Biochemist: Our target is the small ribosomal subunit protein bS6 from Ignavibacteriota, a component of the ribosome's small subunit. Its sequence is: MAINTYESVVIINAALEDPQVEQTVASIHENIKANGGEITDSEDWGRKRLAYAIQNAKSGYYYITRFNGSPSMITEFERILRLDENVIRYMTIALDKKALEYLKNAKKGQPESDEETGVQEESKKEVSNE
The binder is a nanobody, numbered here straight along the chain rather than by an antibody scheme. The starting sequence is: QVQLQESGGGLVQAGGSLRLSCAASGSIISSYVMGWYRQAPGKQRELVAVILGGNTDYADSVKGRFTISRDNAKNTVYLQMDSLRPEDTAVYYCNAYKKFSPVLKYWGQGTQVTVSS

Modelled complex:
Amino acid sequence: MAINTYESVVIINAALEDPQVEQTVASIHENIKANGGEITDSEDWGRKRLAYAIQNAKSGYYYITRFNGSPSMITEFERILRLDENVIRYMTIALDKKALEYLKNAKKGQPESDEETGVQEESKKEVSNE
Amino acid sequence: QVQLQESGGGLVQAGGSLRLSCAASGSIISSYVMGWYRQAPGKQRELVAVILGGNTDYADSVKGRFTISRDNAKNTVYLQMDSLRPEDTAVYYCNAYKKFSPVLKYWGQGTQVTVSS
Repeated sequence: MAINTYESVVIINAALEDPQVEQTVASIHENIKANGGEITDSEDWGRKRLAYAIQNAKSGYYYITRFNGSPSMITEFERILRLDENVIRYMTIALDKKALEYLKNAKKGQPESDEETGVQEESKKEVSNE
Repeated sequence: QVQLQESGGGLVQAGGSLRLSCAASGSIISSYVMGWYRQAPGKQRELVAVILGGNTDYADSVKGRFTISRDNAKNTVYLQMDSLRPEDTAVYYCNAYKKFSPVLKYWGQGTQVTVSS
């Protein structure tokens, strides 16, 4: 089985308090890992108003996870999402080469999320101080 | 370790109903993903219904006719099968696994359901 890169957009119940949202996010990560996936990226888009109501909800908490895995893991991954009471919608797609290329270029143009890691800053400082 | 024992199978006329039971022992099933699978002669085993907590999911072929439920006090999962058709004839298996440990799955021995036309 080939290894693909997937992107899964999960809409979480926005009425949950932040600790419950964090627990649901942790569950998504554990679901991926338990099924043999390797998480490569994530984006937390937060609470957003939905264009239309889903399961009587007018808002959702959007969380995006990208991961490497075989096609065989997706059935169980999505079954658990479907059975999660705190997940109101999900969509998982396989990323093709063009989509992966786009993500690499977008990250080069947006050096934001890793500023506080210090890795780039400490790497720049290390190179600068040499 | 979980042991599962199915019961309630048998012969029924098309349009009839049966209720399958799956008694579990060895562990409390309230935190397990519980399911019913079936296998007709010469076919692959297929998912029929699954339950985790208060949420359920069904194969398209049985939606609206079958209902999975759980009685945690009896450590038992049920499959109510209504409007039975001859194509529902199969051995029905109960299945359990912990959420996030999908490799370690427990199976029952199966119970035969035969739907006559």
How does it sit?

Structural biologist: It sits against two target helices and the loop after one of them. In CDR2, V50 packs on the target's R79 and L83, L52 packs on L83, N55 packs on L83 and E85 while its side chain hydrogen-bonds to the backbone of L83, and D57 forms a salt bridge with R82. In CDR3, Y97 meets E76, K99 lies on I80, F100 covers S27, E30, N31 and A34, and P102 rests on A34 and E76. Bear in mind that these structures, and every change in binding we discuss, are a model's computations; nobody has measured them.

Biochemist: Start with D57->E. The aspartate has its salt bridge with the target's R82. Does predicted binding survive the edit intact?

Structural biologist: Yes, intact; the model ranks the two about the same, so the starting design remains the current lead. E57 pairs with both R79 and R82. Both side chains carry the same negative charge, which probably explains why so little changes.

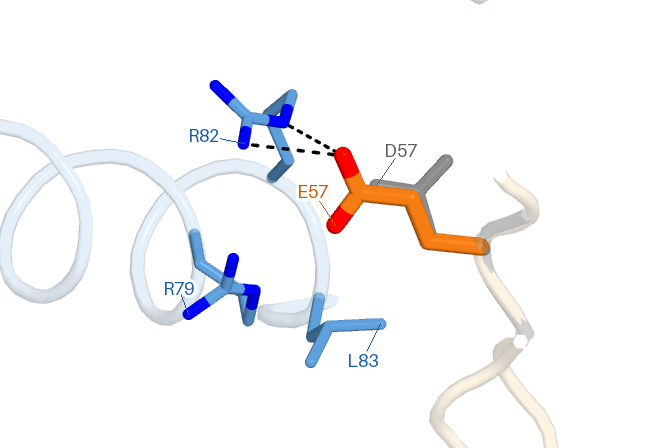
D57->E, with the old side chain in gray, the new one in orange and the target's R79, R82 and L83 in blue. Here and below, any dashes link polar atoms that lie close in one sampled model; a bond that most other predictions lack is treated as absent in the text.

Biochemist: Next, T56->S with Y97->S, on the starting design. T56 only grazes the target's L83, while Y97 packs on E76 and hydrogen-bonds to it. I only have budget for variants that improve binding. Does this one qualify?

Structural biologist: It doesn't; predicted binding goes down, and the lead stays put. The model can't place either serine with confidence. Losing the tyrosine's large ring is a plausible cause, but the edits came together, so neither can be blamed alone.

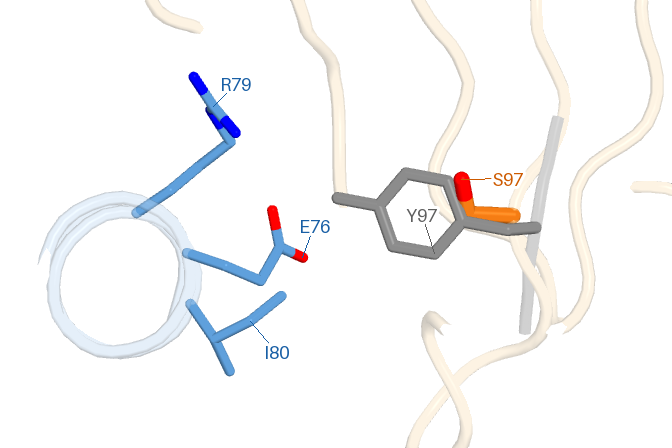
Y97->S, shown with the target's E76, R79 and I80.

Biochemist: Now D57->E again, this time with V103->S. D57 still has its salt bridge with R82, and V103 has no lasting contact with the target. Does the pair raise predicted binding?

Structural biologist: It does, and this design becomes the current lead. E57 pairs with R79 and R82 and also packs on R79, while S103 just brushes A34. Elsewhere, the binder's L47 now packs on R79, and K99 leaves I80 for D84, gaining a salt bridge. Y97 gives up its packing on E76, and F100 its packing on E30. Since D57->E was flat alone, the gain seems to need V103->S, but the serine's own faint contact doesn't explain it.

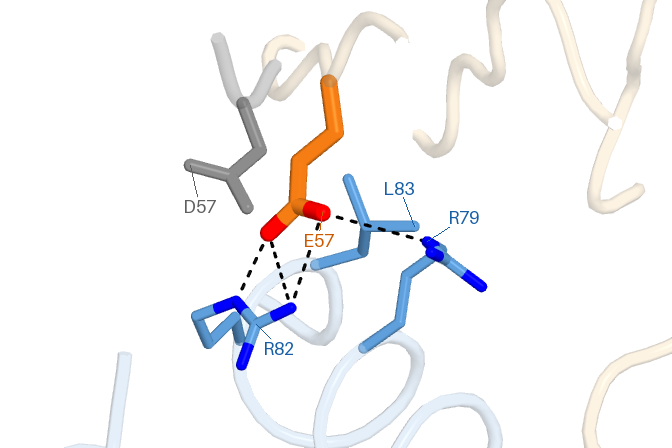
D57->E in the design that also carries V103->S, with the target's R79, R82 and L83.

Biochemist: On that lead, take L52->T. The leucine packs on the target's L83. If the variant were made, would it be expected to lose grip?

Structural biologist: Yes, its predicted grip would loosen a great deal, so the lead is unchanged. T52 has no dependable placement. This is a single edit, so the loss belongs to it: threonine is smaller and more polar than leucine, likely a poor match for greasy L83.

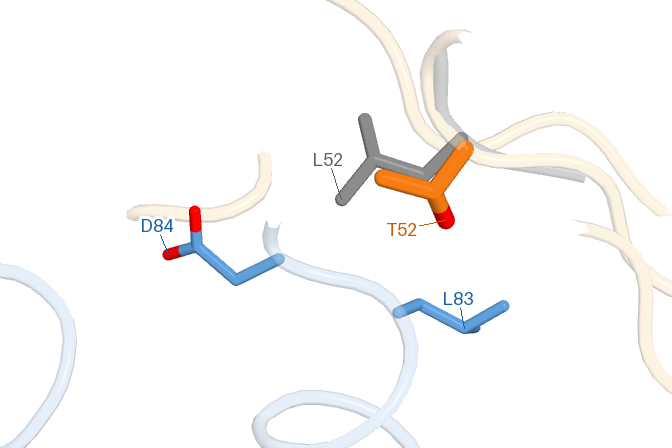
L52->T, shown with the target's L83 and D84.

Biochemist: Then F100->S. In the current lead, the phenylalanine packs on the target's S27. Is the variant predicted to be worse at binding?

Structural biologist: No, it's better, and it takes over as the lead. S100 makes only light contact with S27 and E30, so the gain doesn't come from more contact at this position. One inference is that a small polar side chain suits these polar neighbors better than a greasy ring.

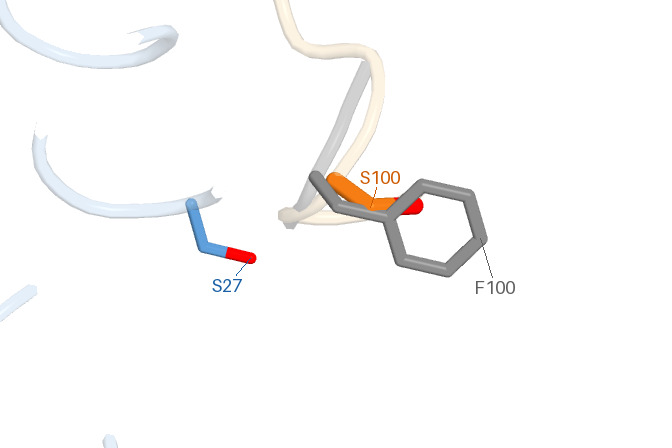
F100->S, shown with the target's S27.

Biochemist: Back to position 103, with S103->F. The serine lightly touches the target's A34. Does the edit affect how the model expects the binder to bind?

Structural biologist: It seems to: predicted binding weakens severely, and the lead holds. No reliable position emerges for F103. The edit stands alone, and the likely problem is bulk, with a large ring where a small side chain had sat.

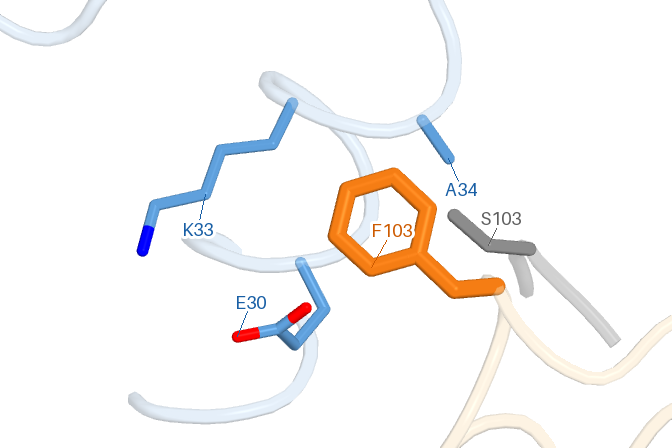
S103->F, shown with the target's E30, K33 and A34.

Biochemist: Consider L52->R with K99->Y. L52 packs on L83; K99 packs on S27 and D84 and has a salt bridge with D84. Does predicted binding come through intact?

Structural biologist: No, it weakens drastically, so the lead stays. Neither new side chain settles into a trustworthy pose. Tyrosine can't replace lysine's positive charge opposite D84, which may contribute, though the result can't be divided between the two edits.

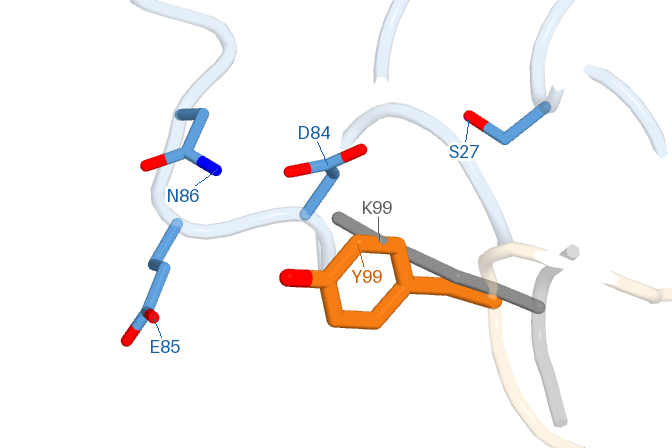
K99->Y, shown with the target's S27, D84, E85 and N86.

Biochemist: Here is a triple: L52->N, E57->L and S100->F. L52 packs on L83, E57 packs on R79 and pairs with R79 and R82, and S100 skims S27 and E30. Does it qualify as a predicted improvement?

Structural biologist: It doesn't; predicted binding drops steeply, and the lead is kept. All three replacements lack a clear placement. Leucine at 57 removes the negative charge facing two arginines, a reasonable suspect, but the edits aren't separated.

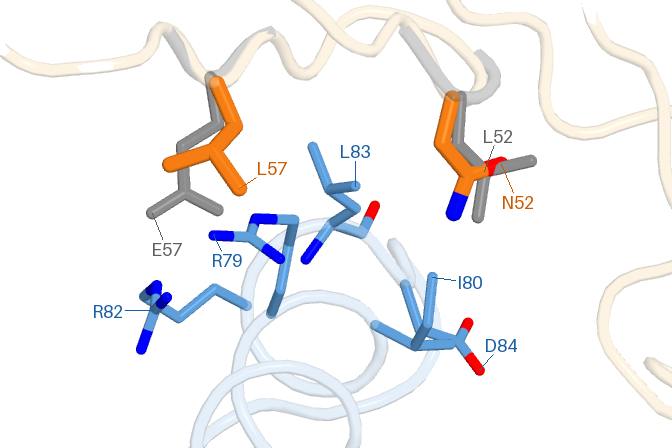
E57->L and L52->N, shown with the target's R79, I80, R82, L83 and D84.

Biochemist: Now a gentler-looking pair, V50->M with L52->I. V50 packs on R79 and L83, and L52 on L83. Say whether it raises predicted binding.

Structural biologist: It doesn't; it lowers it sharply, and the lead is unchanged. The model is unsure where M50 and I52 go. Both stay greasy, so lost greasiness isn't the answer; altered side-chain shape may be, with the blame shared.

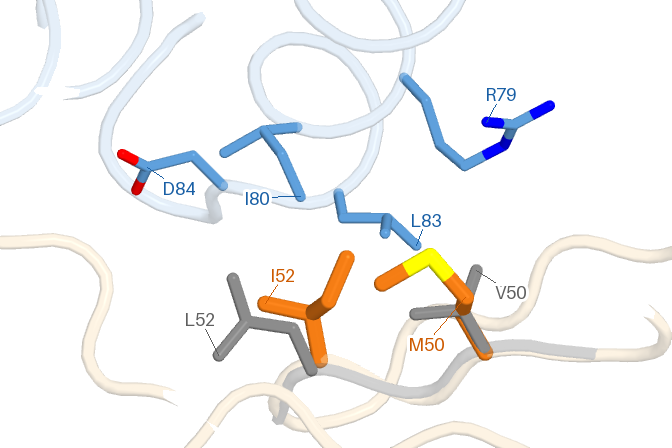
V50->M and L52->I, shown with the target's R79, I80, L83 and D84.

Biochemist: And V50->W by itself? That valine packs on the target's R79 and L83. Would the variant be expected to lose its hold?

Structural biologist: Yes, its predicted hold would loosen badly, so V50 remains in the lead. W50 finds no convincing position. Tryptophan is far larger than valine, and that size is probably too much here.

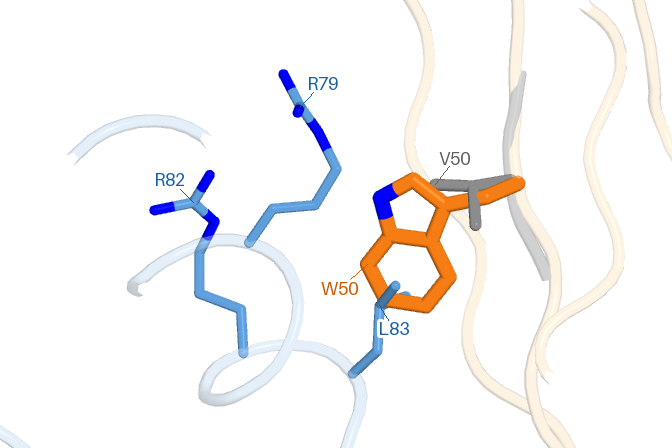
V50->W, shown with the target's R79, R82 and L83.

Biochemist: Next is L52->I with N55->T. L52 packs on L83, and N55 does too while its side chain hydrogen-bonds to that residue's backbone. Is this design predicted to be worse than the current lead?

Structural biologist: Yes, much worse, and the lead survives. I52 and T55 are both left without a firm placement. Threonine lacks asparagine's amide, so the hydrogen bond to L83 may suffer, but isoleucine could equally be at fault.

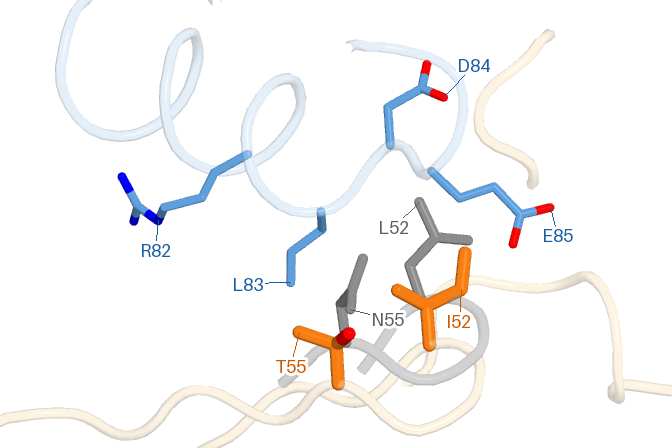
N55->T and L52->I, shown with the target's R82, L83, D84 and E85.

Biochemist: Over in CDR3, take K99->M with P102->W. K99 packs on S27 and D84 and has its salt bridge with D84; P102 packs on E30 and A34. Does the pair affect predicted binding?

Structural biologist: It seems to: binding weakens by a wide margin, and the lead stays. Neither M99 nor W102 can be located with confidence. Methionine has no charge to offer D84, which could be part of the trouble; the tryptophan's share is unknown.

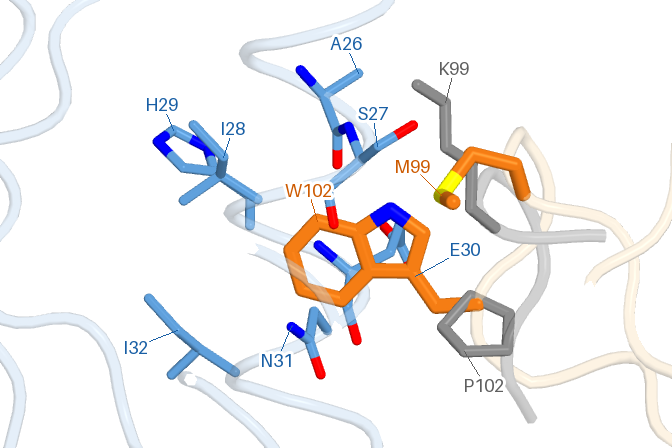
K99->M and P102->W, shown with the target's A26, S27, I28, H29, E30, N31 and I32.

Biochemist: Another triple: N55->Q, T56->D and K99->D. N55 packs on L83 and hydrogen-bonds to its backbone, T56 grazes L83, and K99 packs on S27 and D84 and pairs with D84. Does predicted binding survive?

Structural biologist: No, it falls heavily, so nothing carries forward. None of the three has a credible pose. Aspartate at 99 would set a negative charge near the target's negative D84, a likely penalty, but the triple can't isolate it.

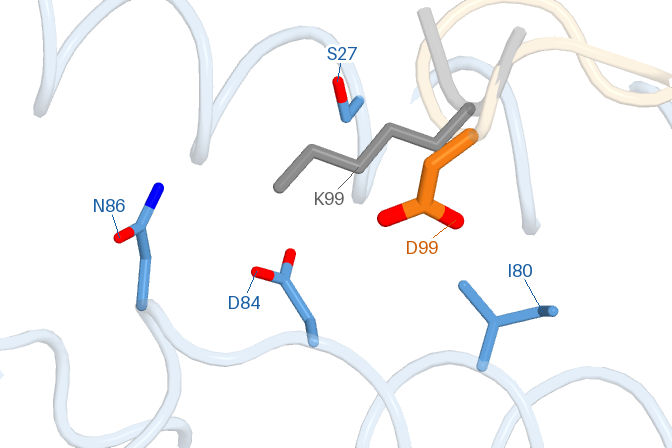
K99->D, shown with the target's S27, I80, D84 and N86.

Biochemist: Try T56->Y with Y97->F. T56 has its faint touch on L83, and Y97 now only skims I80. With a budget for predicted improvements alone, does this qualify?

Structural biologist: It qualifies; predicted binding goes up, and this is the new current lead. Y56 still only grazes L83, while F97 packs on I80. Phenylalanine lacks tyrosine's polar hydroxyl, which plausibly suits greasy I80, although the credit can't be split between the edits.

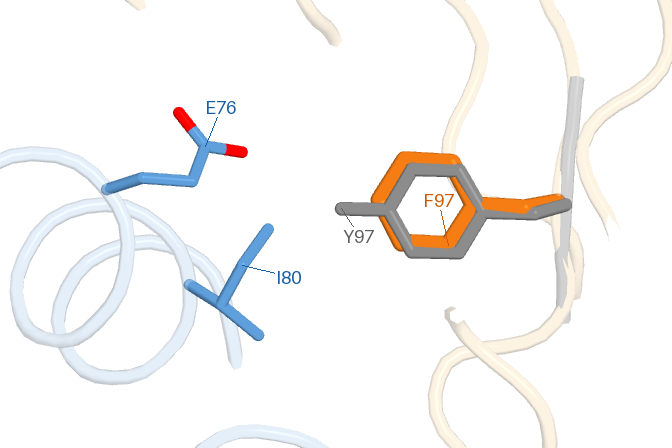
Y97->F, shown with the target's E76 and I80.

Biochemist: Now I28->S, G54->K and L104->E together. G54 barely meets the target's E85, and I28 and L104 have no steady contact. Does the set raise predicted binding?

Structural biologist: It does, and the set joins the lead. Yet none of the three new side chains holds a steady contact with the target, so the contacts don't explain the gain, and it can't be assigned to any one edit.

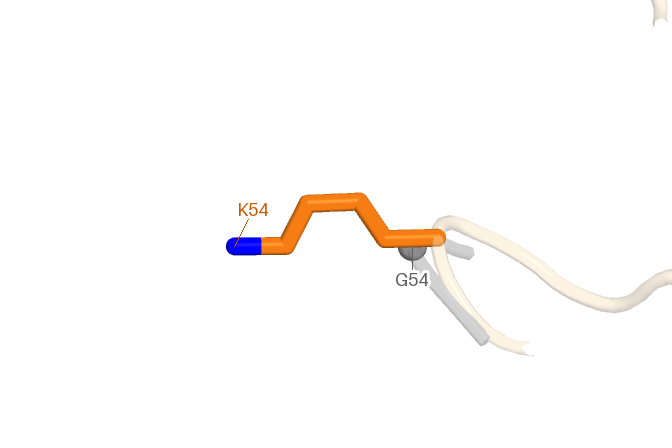
G54->K, with no target residue close enough to be drawn.

Biochemist: On that lead, F97->D with S100->R. F97 packs on I80, and S100 lightly touches S27 and E30. Would the predicted grip loosen?

Structural biologist: Yes, very markedly, so the lead is retained. D97 and R100 both lack a dependable position. A charged aspartate is a poor partner for greasy I80, a likely factor, though the arginine may matter too.

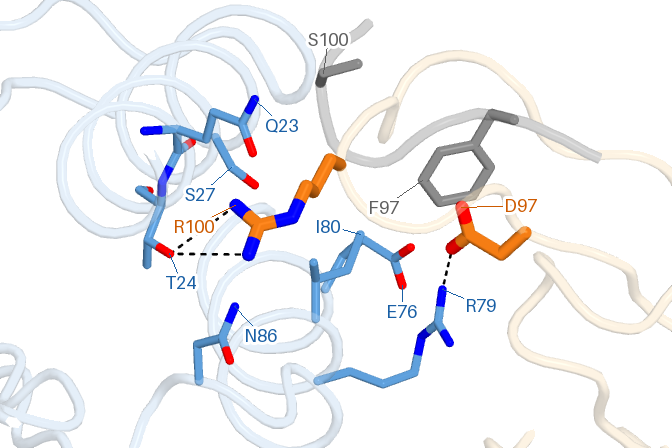
S100->R and F97->D, shown with the target's Q23, T24, S27, E76, R79, I80 and N86.

Biochemist: So which design comes out best overall?

Structural biologist: The one completed by I28->S, G54->K and L104->E, which also keeps D57->E, V103->S, F100->S, T56->Y and Y97->F. It is predicted to bind far better than the start, with a confidently modelled interface in which Y56 now packs on E130 and hydrogen-bonds to its backbone. Its sequence is: QVQLQESGGGLVQAGGSLRLSCAASGSSISSYVMGWYRQAPGKQRELVAVILGKNYEYADSVKGRFTISRDNAKNTVYLQMDSLRPEDTAVYYCNAFKKSSPSEKYWGQGTQVTVSS

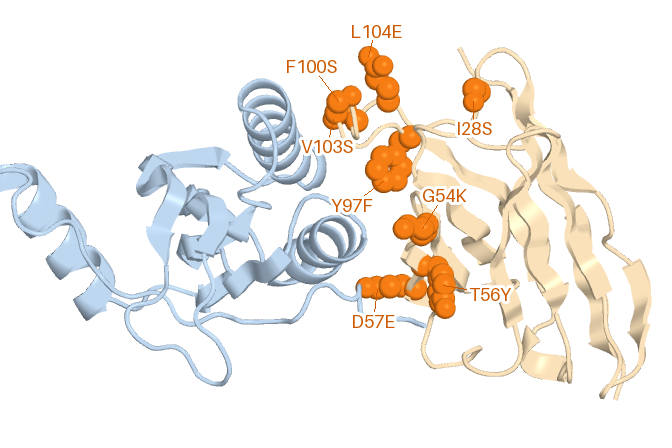
The whole final complex, with the target in pale blue, the binder in pale orange and the side chains that differ from the start as orange spheres.

Biochemist: What does this target want from a binder?

Structural biologist: The predictions favor a compact, greasy CDR2 patch against L83: leucine at 52, where threonine alone is costly, and valine at 50, where tryptophan alone is. Keep asparagine at 55 for its hydrogen bond to L83's backbone, though its replacements were only tried alongside other edits. Position 57 wants an acid facing R79 and R82; aspartate and glutamate rank alike when swapped alone.

Biochemist: And CDR3?

Structural biologist: Keep lysine at 99 opposite D84 and an aromatic at 97, with phenylalanine favored beside I80, though both lessons rest on combined edits. Position 100 favors small, polar serine over phenylalanine, and 103 should stay small, since phenylalanine there is heavily penalized. Proline at 102 is the safe choice, but tryptophan was tried only together with a change at 99. Tyrosine at 56 and the polar residues at 28, 54 and 104 belong to improved designs, but their separate contributions remain unknown.